The starting design is a nanobody (VHH) modelled against a bacterial target annotated as dihydroorotate dehydrogenase, with all three of its binding loops touching the target.

Target sequence: MDAEIRLVYVTTPDPDIARAIARDVVAGGLAACANILPGMESLYRWLGKLAQAAETVLILKCRAAGFAALAARVKALHPYDVPCIIALPVSDGTPDYLNWLVRESAGVAMPVDEETM

Starting design: EVQLVESGGGLVQPGGSLRLSCAASGRITKGYVLAWYRQAPGKGRELVAGIVRIGVAKYADSVKGRFTISRDNAKNTLYLQMNSLRPEDTAVYYCAAVRLYFGPVYLHDVDAVEYWGQGTLVTVSS

Folding the sequences together gives this model.
Amino acid sequence: MDAEIRLVYVTTPDPDIARAIARDVVAGGLAACANILPGMESLYRWLGKLAQAAETVLILKCRAAGFAALAARVKALHPYDVPCIIALPVSDGTPDYLNWLVRESAGVAMPVDEETM
Amino acid sequence: EVQLVESGGGLVQPGGSLRLSCAASGRITKGYVLAWYRQAPGKGRELVAGIVRIGVAKYADSVKGRFTISRDNAKNTLYLQMNSLRPEDTAVYYCAAVRLYFGPVYLHDVDAVEYWGQGTLVTVSS
Repeated sequence: MDAEIRLVYVTTPDPDIARAIARDVVAGGLAACANILPGMESLYRWLGKLAQAAETVLILKCRAAGFAALAARVKALHPYDVPCIIALPVSDGTPDYLNWLVRESAGVAMPVDEETM
Repeated sequence: EVQLVESGGGLVQPGGSLRLSCAASGRITKGYVLAWYRQAPGKGRELVAGIVRIGVAKYADSVKGRFTISRDNAKNTLYLQMNSLRPEDTAVYYCAAVRLYFGPVYLHDVDAVEYWGQGTLVTVSS
């Protein structure tokens, strides 16, 4: 009864935007966790030219069944009209970690604790 | 077609406060950064602050800690709260929209701006 897992690769203009998206989708239970990797350099083809920019990588992990909802929410929050949001299947992982991912990406919102002691 | 209309400019003493507003009409999609620029006499336009739809903001170093940009997406309105005003803040302030289609845009490049407002004058004088 193991659920399929997706590693979701998202590019954002900077870490603050990656952080804002990550907080929303993790708190909403659409992704179990987020990794934010600043300092990425993008090179890509655009309008017949080689474009270059500094960006931030946002990696999210979710159930395969939850990807459509996660992608829709990321797109709605994302400042680009056509953002990079792509998924890779996770072929293997340690069982305890994969079980945790399934539990924490069920789409169940969590209360935000503004005063943690 | 997008139209941007600024209001709230005026004369204020050093140390005072003003709040600028910019009403946007037409289609402002999620792909727009809304921003304030200013132009002092004899100078070019310079970025003051920018904000994306989800509320992440960036500021020019000269205004950090004194100015706050915000937007109300339901009203399609951009704000700039200006506190602790200084004579060097005297300028025409412009509302602007910059489209982020596929990747980031360098906001300090004023040629990247797709839509400009008409401007509102802020004068800070003793």

Residues are numbered sequentially along each chain, not by an antibody scheme. In the binder's CDR1, K30 hydrogen-bonds to the backbone of target K75, H78 and Y80. In CDR2, V52, I54 and V56 rest against a largely helical patch comprising target D16, I17, L77 and P79, while binder R53 bonds to the backbone of target A76 and binder K58 pairs with target D14.

CDR3 runs along a target loop, with binder L100 and Y101 making backbone-to-backbone hydrogen bonds to target D81 and V82. Binder R99 forms a salt bridge with D81, and binder F102 lies against target Y44, W46 and V82.

Nothing here is measured: the structures are predicted, and each outcome comes from comparing computed interfaces. Every variant is built on and judged against the best design so far, called the reference.

Problem: What does G31V+Y101L+G103I do to the starting design?

Solution: The variant is a far poorer predicted binder and is set aside. In the reference, binder G31 only grazes target P79 and D81, G103 grazes Y44 and Y80, and Y101 lies against W46, D81 and V82. The variant cannot be placed reliably on the target, so its contacts are unknown. Branched side chains in place of two glycines could crowd the interface or restrict the loops, but no single replacement can be blamed.

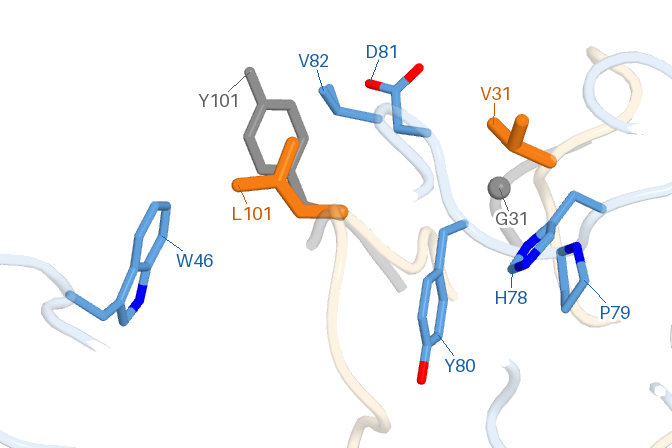
Y101L and G31V are shown with target W46 and H78 to V82, with old side chains in gray, new ones in orange and target residues in blue. Dashes in these pictures mark polar contacts in a single prediction; some don't hold up in repeat predictions, and the text doesn't count them.

Problem: How does Y101F compare with the reference?

Solution: Predicted affinity is essentially unchanged, and tyrosine stays. Phenylalanine touches the same target residues, W46, D81 and V82, and keeps the backbone hydrogen bonds to the last two. The tyrosine hydroxyl therefore seems to add little.

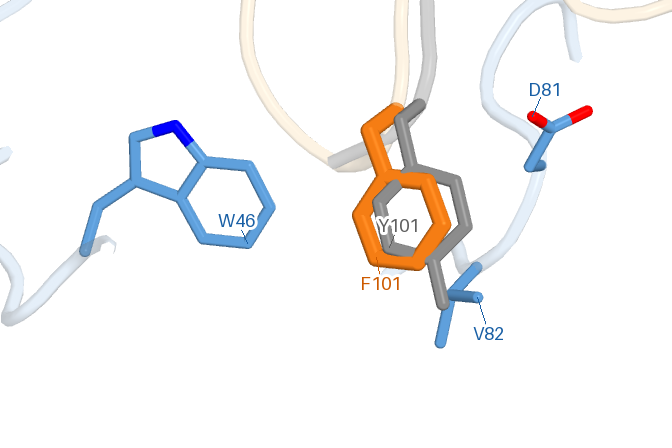
Y101F is shown beside target W46, D81 and V82.

Problem: What follows from T29Y+K30L in CDR1?

Solution: The modelled interface deteriorates sharply, so neither replacement is kept. Binder T29 has only a glancing contact with target D81, whereas K30 bonds to the target backbone and leans on K75 and A76. Leucine cannot make those side-chain bonds, and tyrosine needs much more room than threonine. With no dependable pose for the variant, it is unclear which change matters.

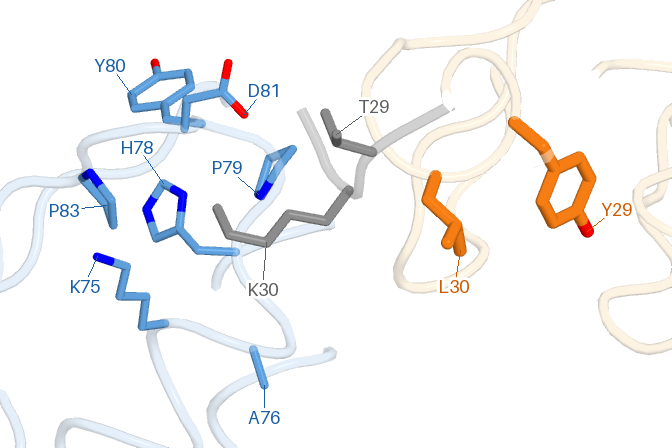
K30L and T29Y are overlaid on the reference pose, near target K75, A76, H78, Y80 and D81.

Problem: How does the design respond to G31Y+L100V?

Solution: This pair is expected to reduce affinity greatly, and the reference stands. Binder G31 sits at the edge of target P79 and D81, and binder L100 covers P79 and Y80 while its backbone bonds to D81. No trustworthy arrangement emerges for the variant. A large ring at position 31 may not fit, and the shorter valine may cover the target loop less well, but the two effects are not separated.

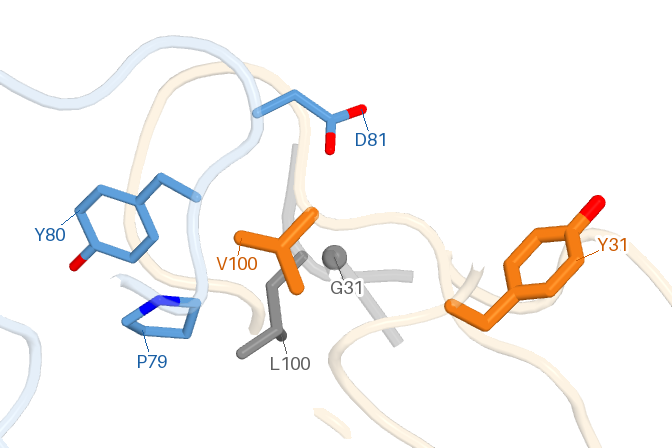
L100V and G31Y appear with target P79, Y80 and D81.

Problem: What is the effect of G31S+F102I?

Solution: The variant is a far better predicted binder and becomes the reference. Where glycine hardly reached the target, binder S31 now rests against target D81 and hydrogen-bonds to it. Binder I102 meets the same hydrophobic patch as the phenylalanine did, formed by target Y44, W46 and V82. A small hydroxyl side chain suits a nearby carboxylate, making the new bond a plausible explanation, although a better fit of isoleucine may also contribute.

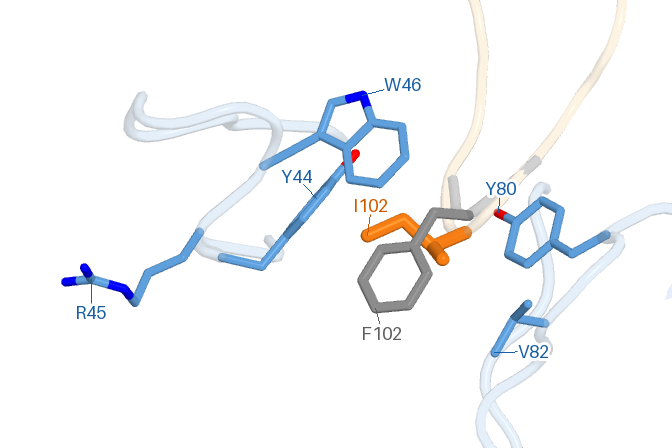
F102I is shown among target Y44, R45, W46, Y80 and V82.

Problem: With S31 and I102 in place, what does Y101P do?

Solution: The modelled interface deteriorates, and Y101 is retained. Proline still touches target W46, and backbone hydrogen bonding to D81 and V82 persists in the model, although proline has no amide hydrogen to donate. Packing against D81 disappears, however, and the neighbouring binder I102 loses target V82. The rigid proline ring probably changes how this stretch of CDR3 settles against the target.

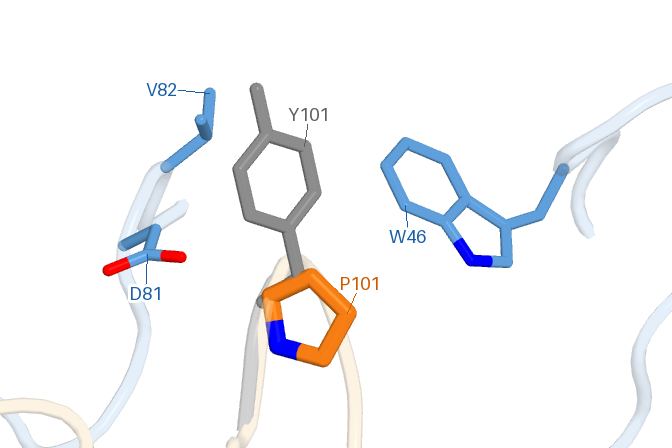
Y101P is drawn with target W46, D81 and V82.

Problem: Where does R99Q+L100D leave the design?

Solution: Predicted binding is much weaker, and the pair is dropped. In the reference, binder R99 pairs with target D81, and L100 lies over target P79 and Y80. The variant has no reliable pose to inspect. Chemically, it removes a positive charge and turns a hydrophobic contact into a negative charge close to D81, so repulsion and lost packing are both reasonable suspects.

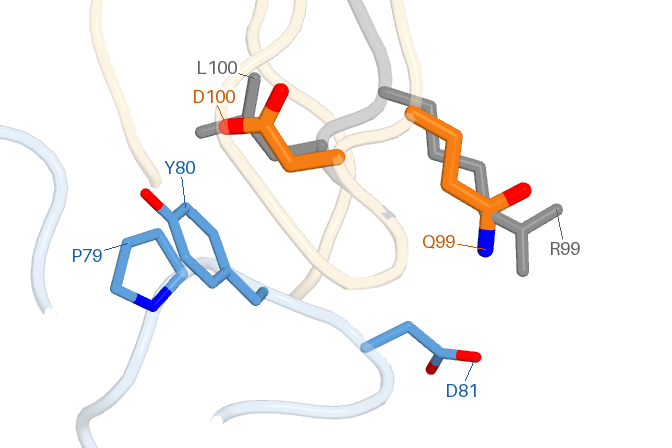
L100D and R99Q are shown next to target P79, Y80 and D81.

Problem: How does Y101R+I102L+G103L fare?

Solution: It is a poorer predicted binder, leaving the reference as it is. Binder R101 keeps the backbone bonds and the contact with target W46, and exchanges packing against D81 for a salt bridge. Binder L102 touches the same residues as isoleucine, and L103 adds contact with target Y44 and W46. These contacts do not explain the decline, a reminder that extra interactions need not make a better design.

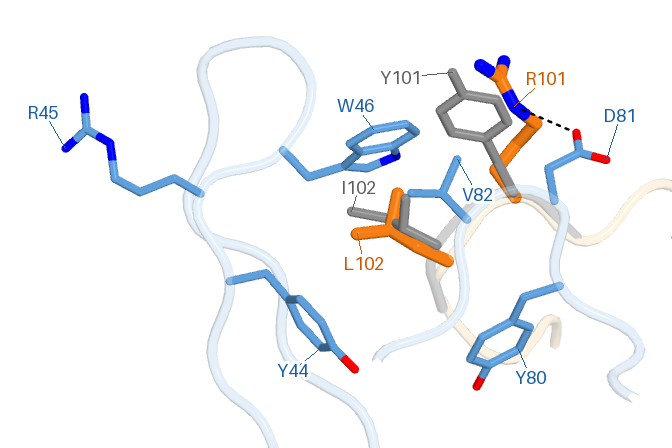
Y101R and I102L appear with target Y44, W46, D81 and V82.

Problem: What happens with Y101R+I102V?

Solution: The modelled interface holds about level, and the reference is kept. Binder R101 no longer packs against target D81 but preserves the W46 contact and the backbone bonds, while the smaller V102 still reaches target Y44, W46 and V82. Position 101 apparently does not require an aromatic ring. This also suggests that the previous decline involves one or both leucines rather than arginine alone.

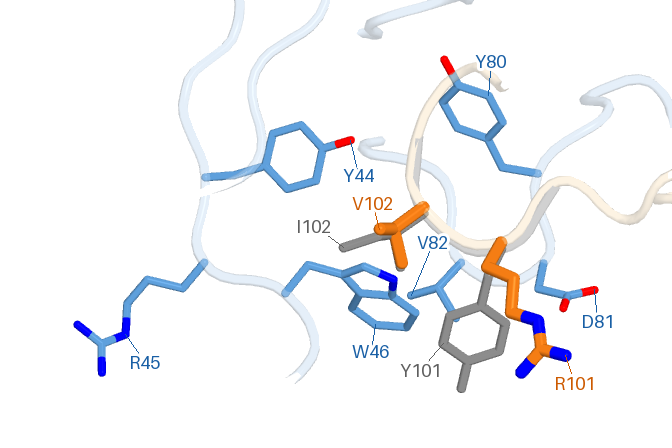
Y101R and I102V appear with target Y44, W46, D81 and V82.

Problem: What does the single replacement R99N change?

Solution: It is expected to reduce affinity and is not carried forward. The salt bridge to target D81 vanishes, and the shorter asparagine finds no lasting contact. Binder S31 also loses its hydrogen bond to D81. Position 99 thus seems to need enough length to reach this aspartate, and may help hold it where CDR1 can engage it.

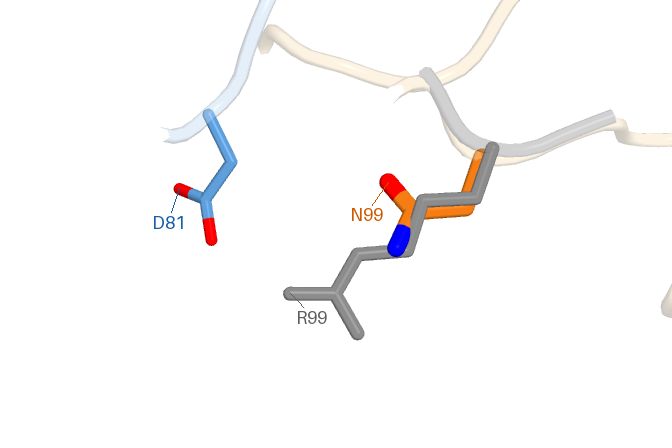
R99N is shown with target D81.

Problem: What is the result of S31T+V56I+R99T, one replacement in each loop?

Solution: The result is a poorer predicted binder, so all three are discarded. Binder I56 adds target A20 to the D16 and I17 contacts that valine makes. Meanwhile, binder T31 touches target D81 without serine's hydrogen bond, and T99 gives up the salt bridge and has no stable partner. Weaker engagement of D81 likely outweighs any gain on the helix, in line with R99N.

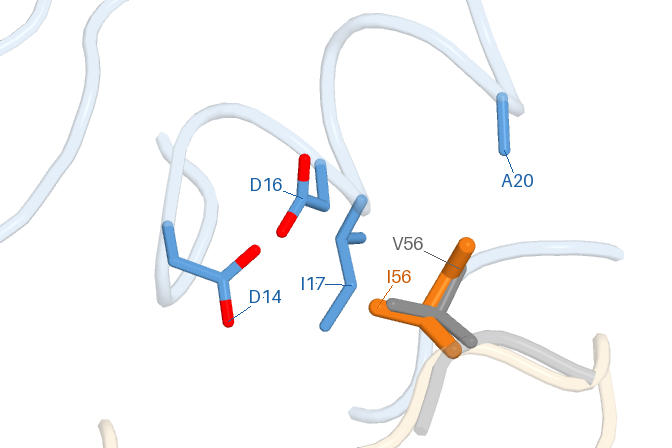
V56I is drawn beside target D14, D16, I17 and A20.

Problem: How does R99Y compare with the reference?

Solution: The modelled interface improves, and this variant takes over as the reference. In place of the salt bridge, binder Y99 both hydrogen-bonds to target D81 and packs against it. Binder S31 shifts its own bond from the side chain of D81 to its backbone. A positive charge is evidently not required at position 99. Reach and a hydrogen-bond donor at the tip, which tyrosine and arginine share, appear to matter more.

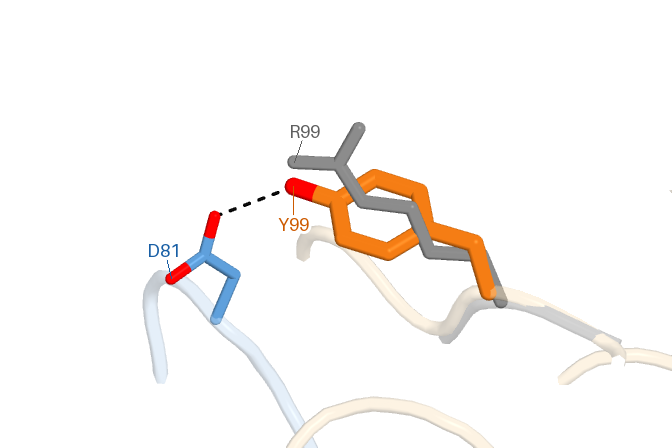
R99Y is shown with target D81.

Problem: With Y99 included, what does S31T+I54D do?

Solution: A large loss of affinity is predicted, and the reference remains. Binder S31 bonds to the backbone of target D81, and binder I54 makes a hydrophobic contact with target L77. The variant cannot be positioned with any certainty. A carboxylate against leucine is probably costly, and threonine's extra methyl group may disturb the fit at D81, but neither replacement is tested alone.

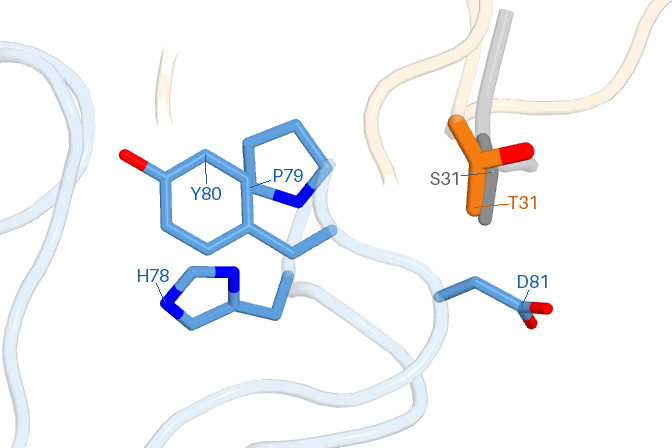
S31T appears alongside target H78, P79, Y80 and D81.

Problem: What comes of P104N?

Solution: Predicted binding is about the same, so proline stays. Binder P104 rests against target P13, A53, E55 and Y80. Asparagine keeps the packing with P13, hydrogen-bonds to the backbone of target P13 and A54, and bonds to Y80 through its own backbone. Nearby, binder I102 loses target W46. The polar gains and packing losses may roughly cancel.

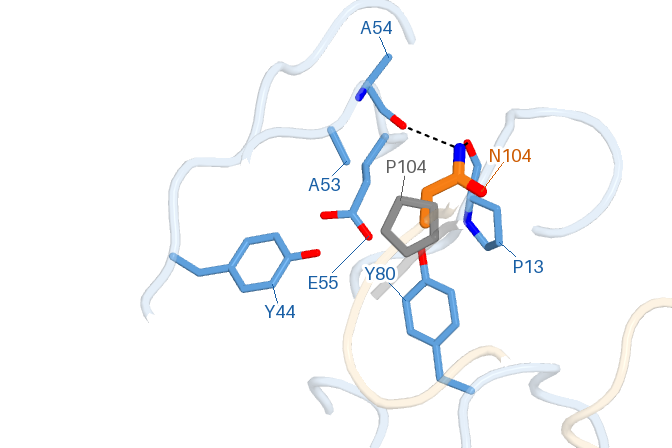
P104N is shown among target P13, Y44, A53, A54, E55 and Y80.

Problem: How does the design respond to K30L+G103W+Y106D?

Solution: The combination is expected to enhance affinity and becomes the reference. Binder G103 only brushes target Y44 and Y80, whereas W103 spreads across S42, Y44, W46 and E55. Binder L30 gives up lysine's bonds to the target backbone and makes no persistent contact, and position 106 has none before or after. Elsewhere, binder R53 gains a bond to the backbone of target A76 and packing with L77 and H78. Binder S31 loses its bond to D81, and K58 loses its contact with target D14 and a salt bridge to D16.

Tryptophan's broad ring against an aromatic patch is the most plausible source of the gain, though no variant isolates it. K30L is tolerated here, which suggests that the decline with T29Y+K30L depended on the tyrosine or on that earlier background.

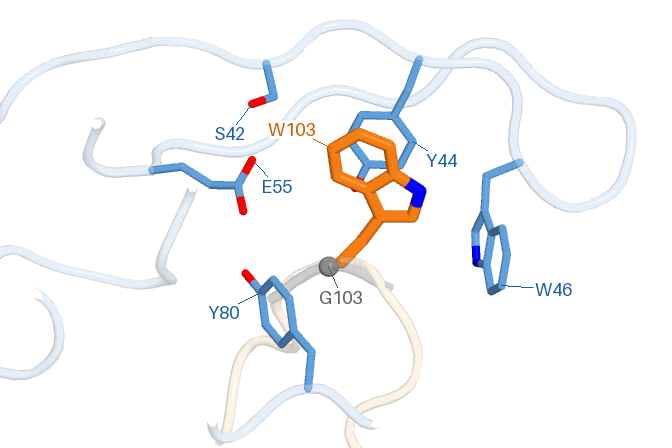
G103W is drawn with target S42, Y44, W46, E55 and Y80.

The best design overall carries K30L+G31S+R99Y+F102I+G103W+Y106D. It is a far better predicted binder than the start, and its interface is modelled with confidence.

Final design: EVQLVESGGGLVQPGGSLRLSCAASGRITLSYVLAWYRQAPGKGRELVAGIVRIGVAKYADSVKGRFTISRDNAKNTLYLQMNSLRPEDTAVYYCAAVYLYIWPVDLHDVDAVEYWGQGTLVTVSS

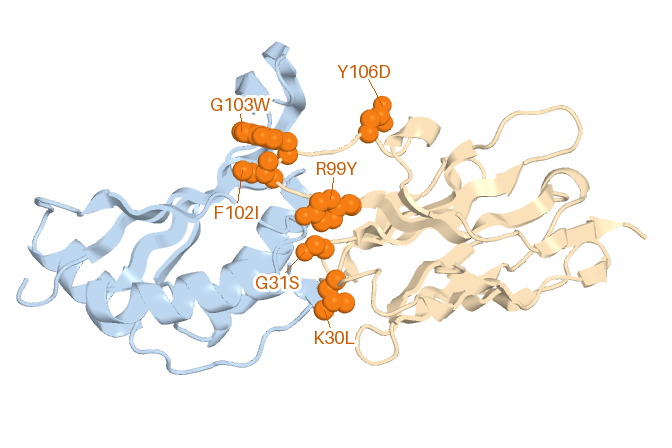
The whole final complex is shown with the target in pale blue, the binder in pale orange and the side chains that differ from the start as orange spheres.

Against this target, the predictions favor a binder centred on the target loop from P79 to V82. Binder positions 100 and 101 pair with its backbone, with leucine at 100 covering P79 and Y80. Position 101 accepts tyrosine, phenylalanine or, alongside V102, arginine. Target D81 is best served by a small serine at binder position 31 and a long hydrogen-bond donor at 99, where tyrosine outperforms arginine.

On either side, the predictions favor hydrophobic cover: isoleucine or valine at binder position 102 and tryptophan at 103 for the patch around target Y44, W46 and V82, and nonpolar side chains at 52, 54 and 56 for the helical surface around target I17 and L77. They disfavor short side chains at 99 and proline at 101. On the less certain evidence of combined replacements, they also disfavor residues larger than serine at 31 and negative charges at 54 or 100.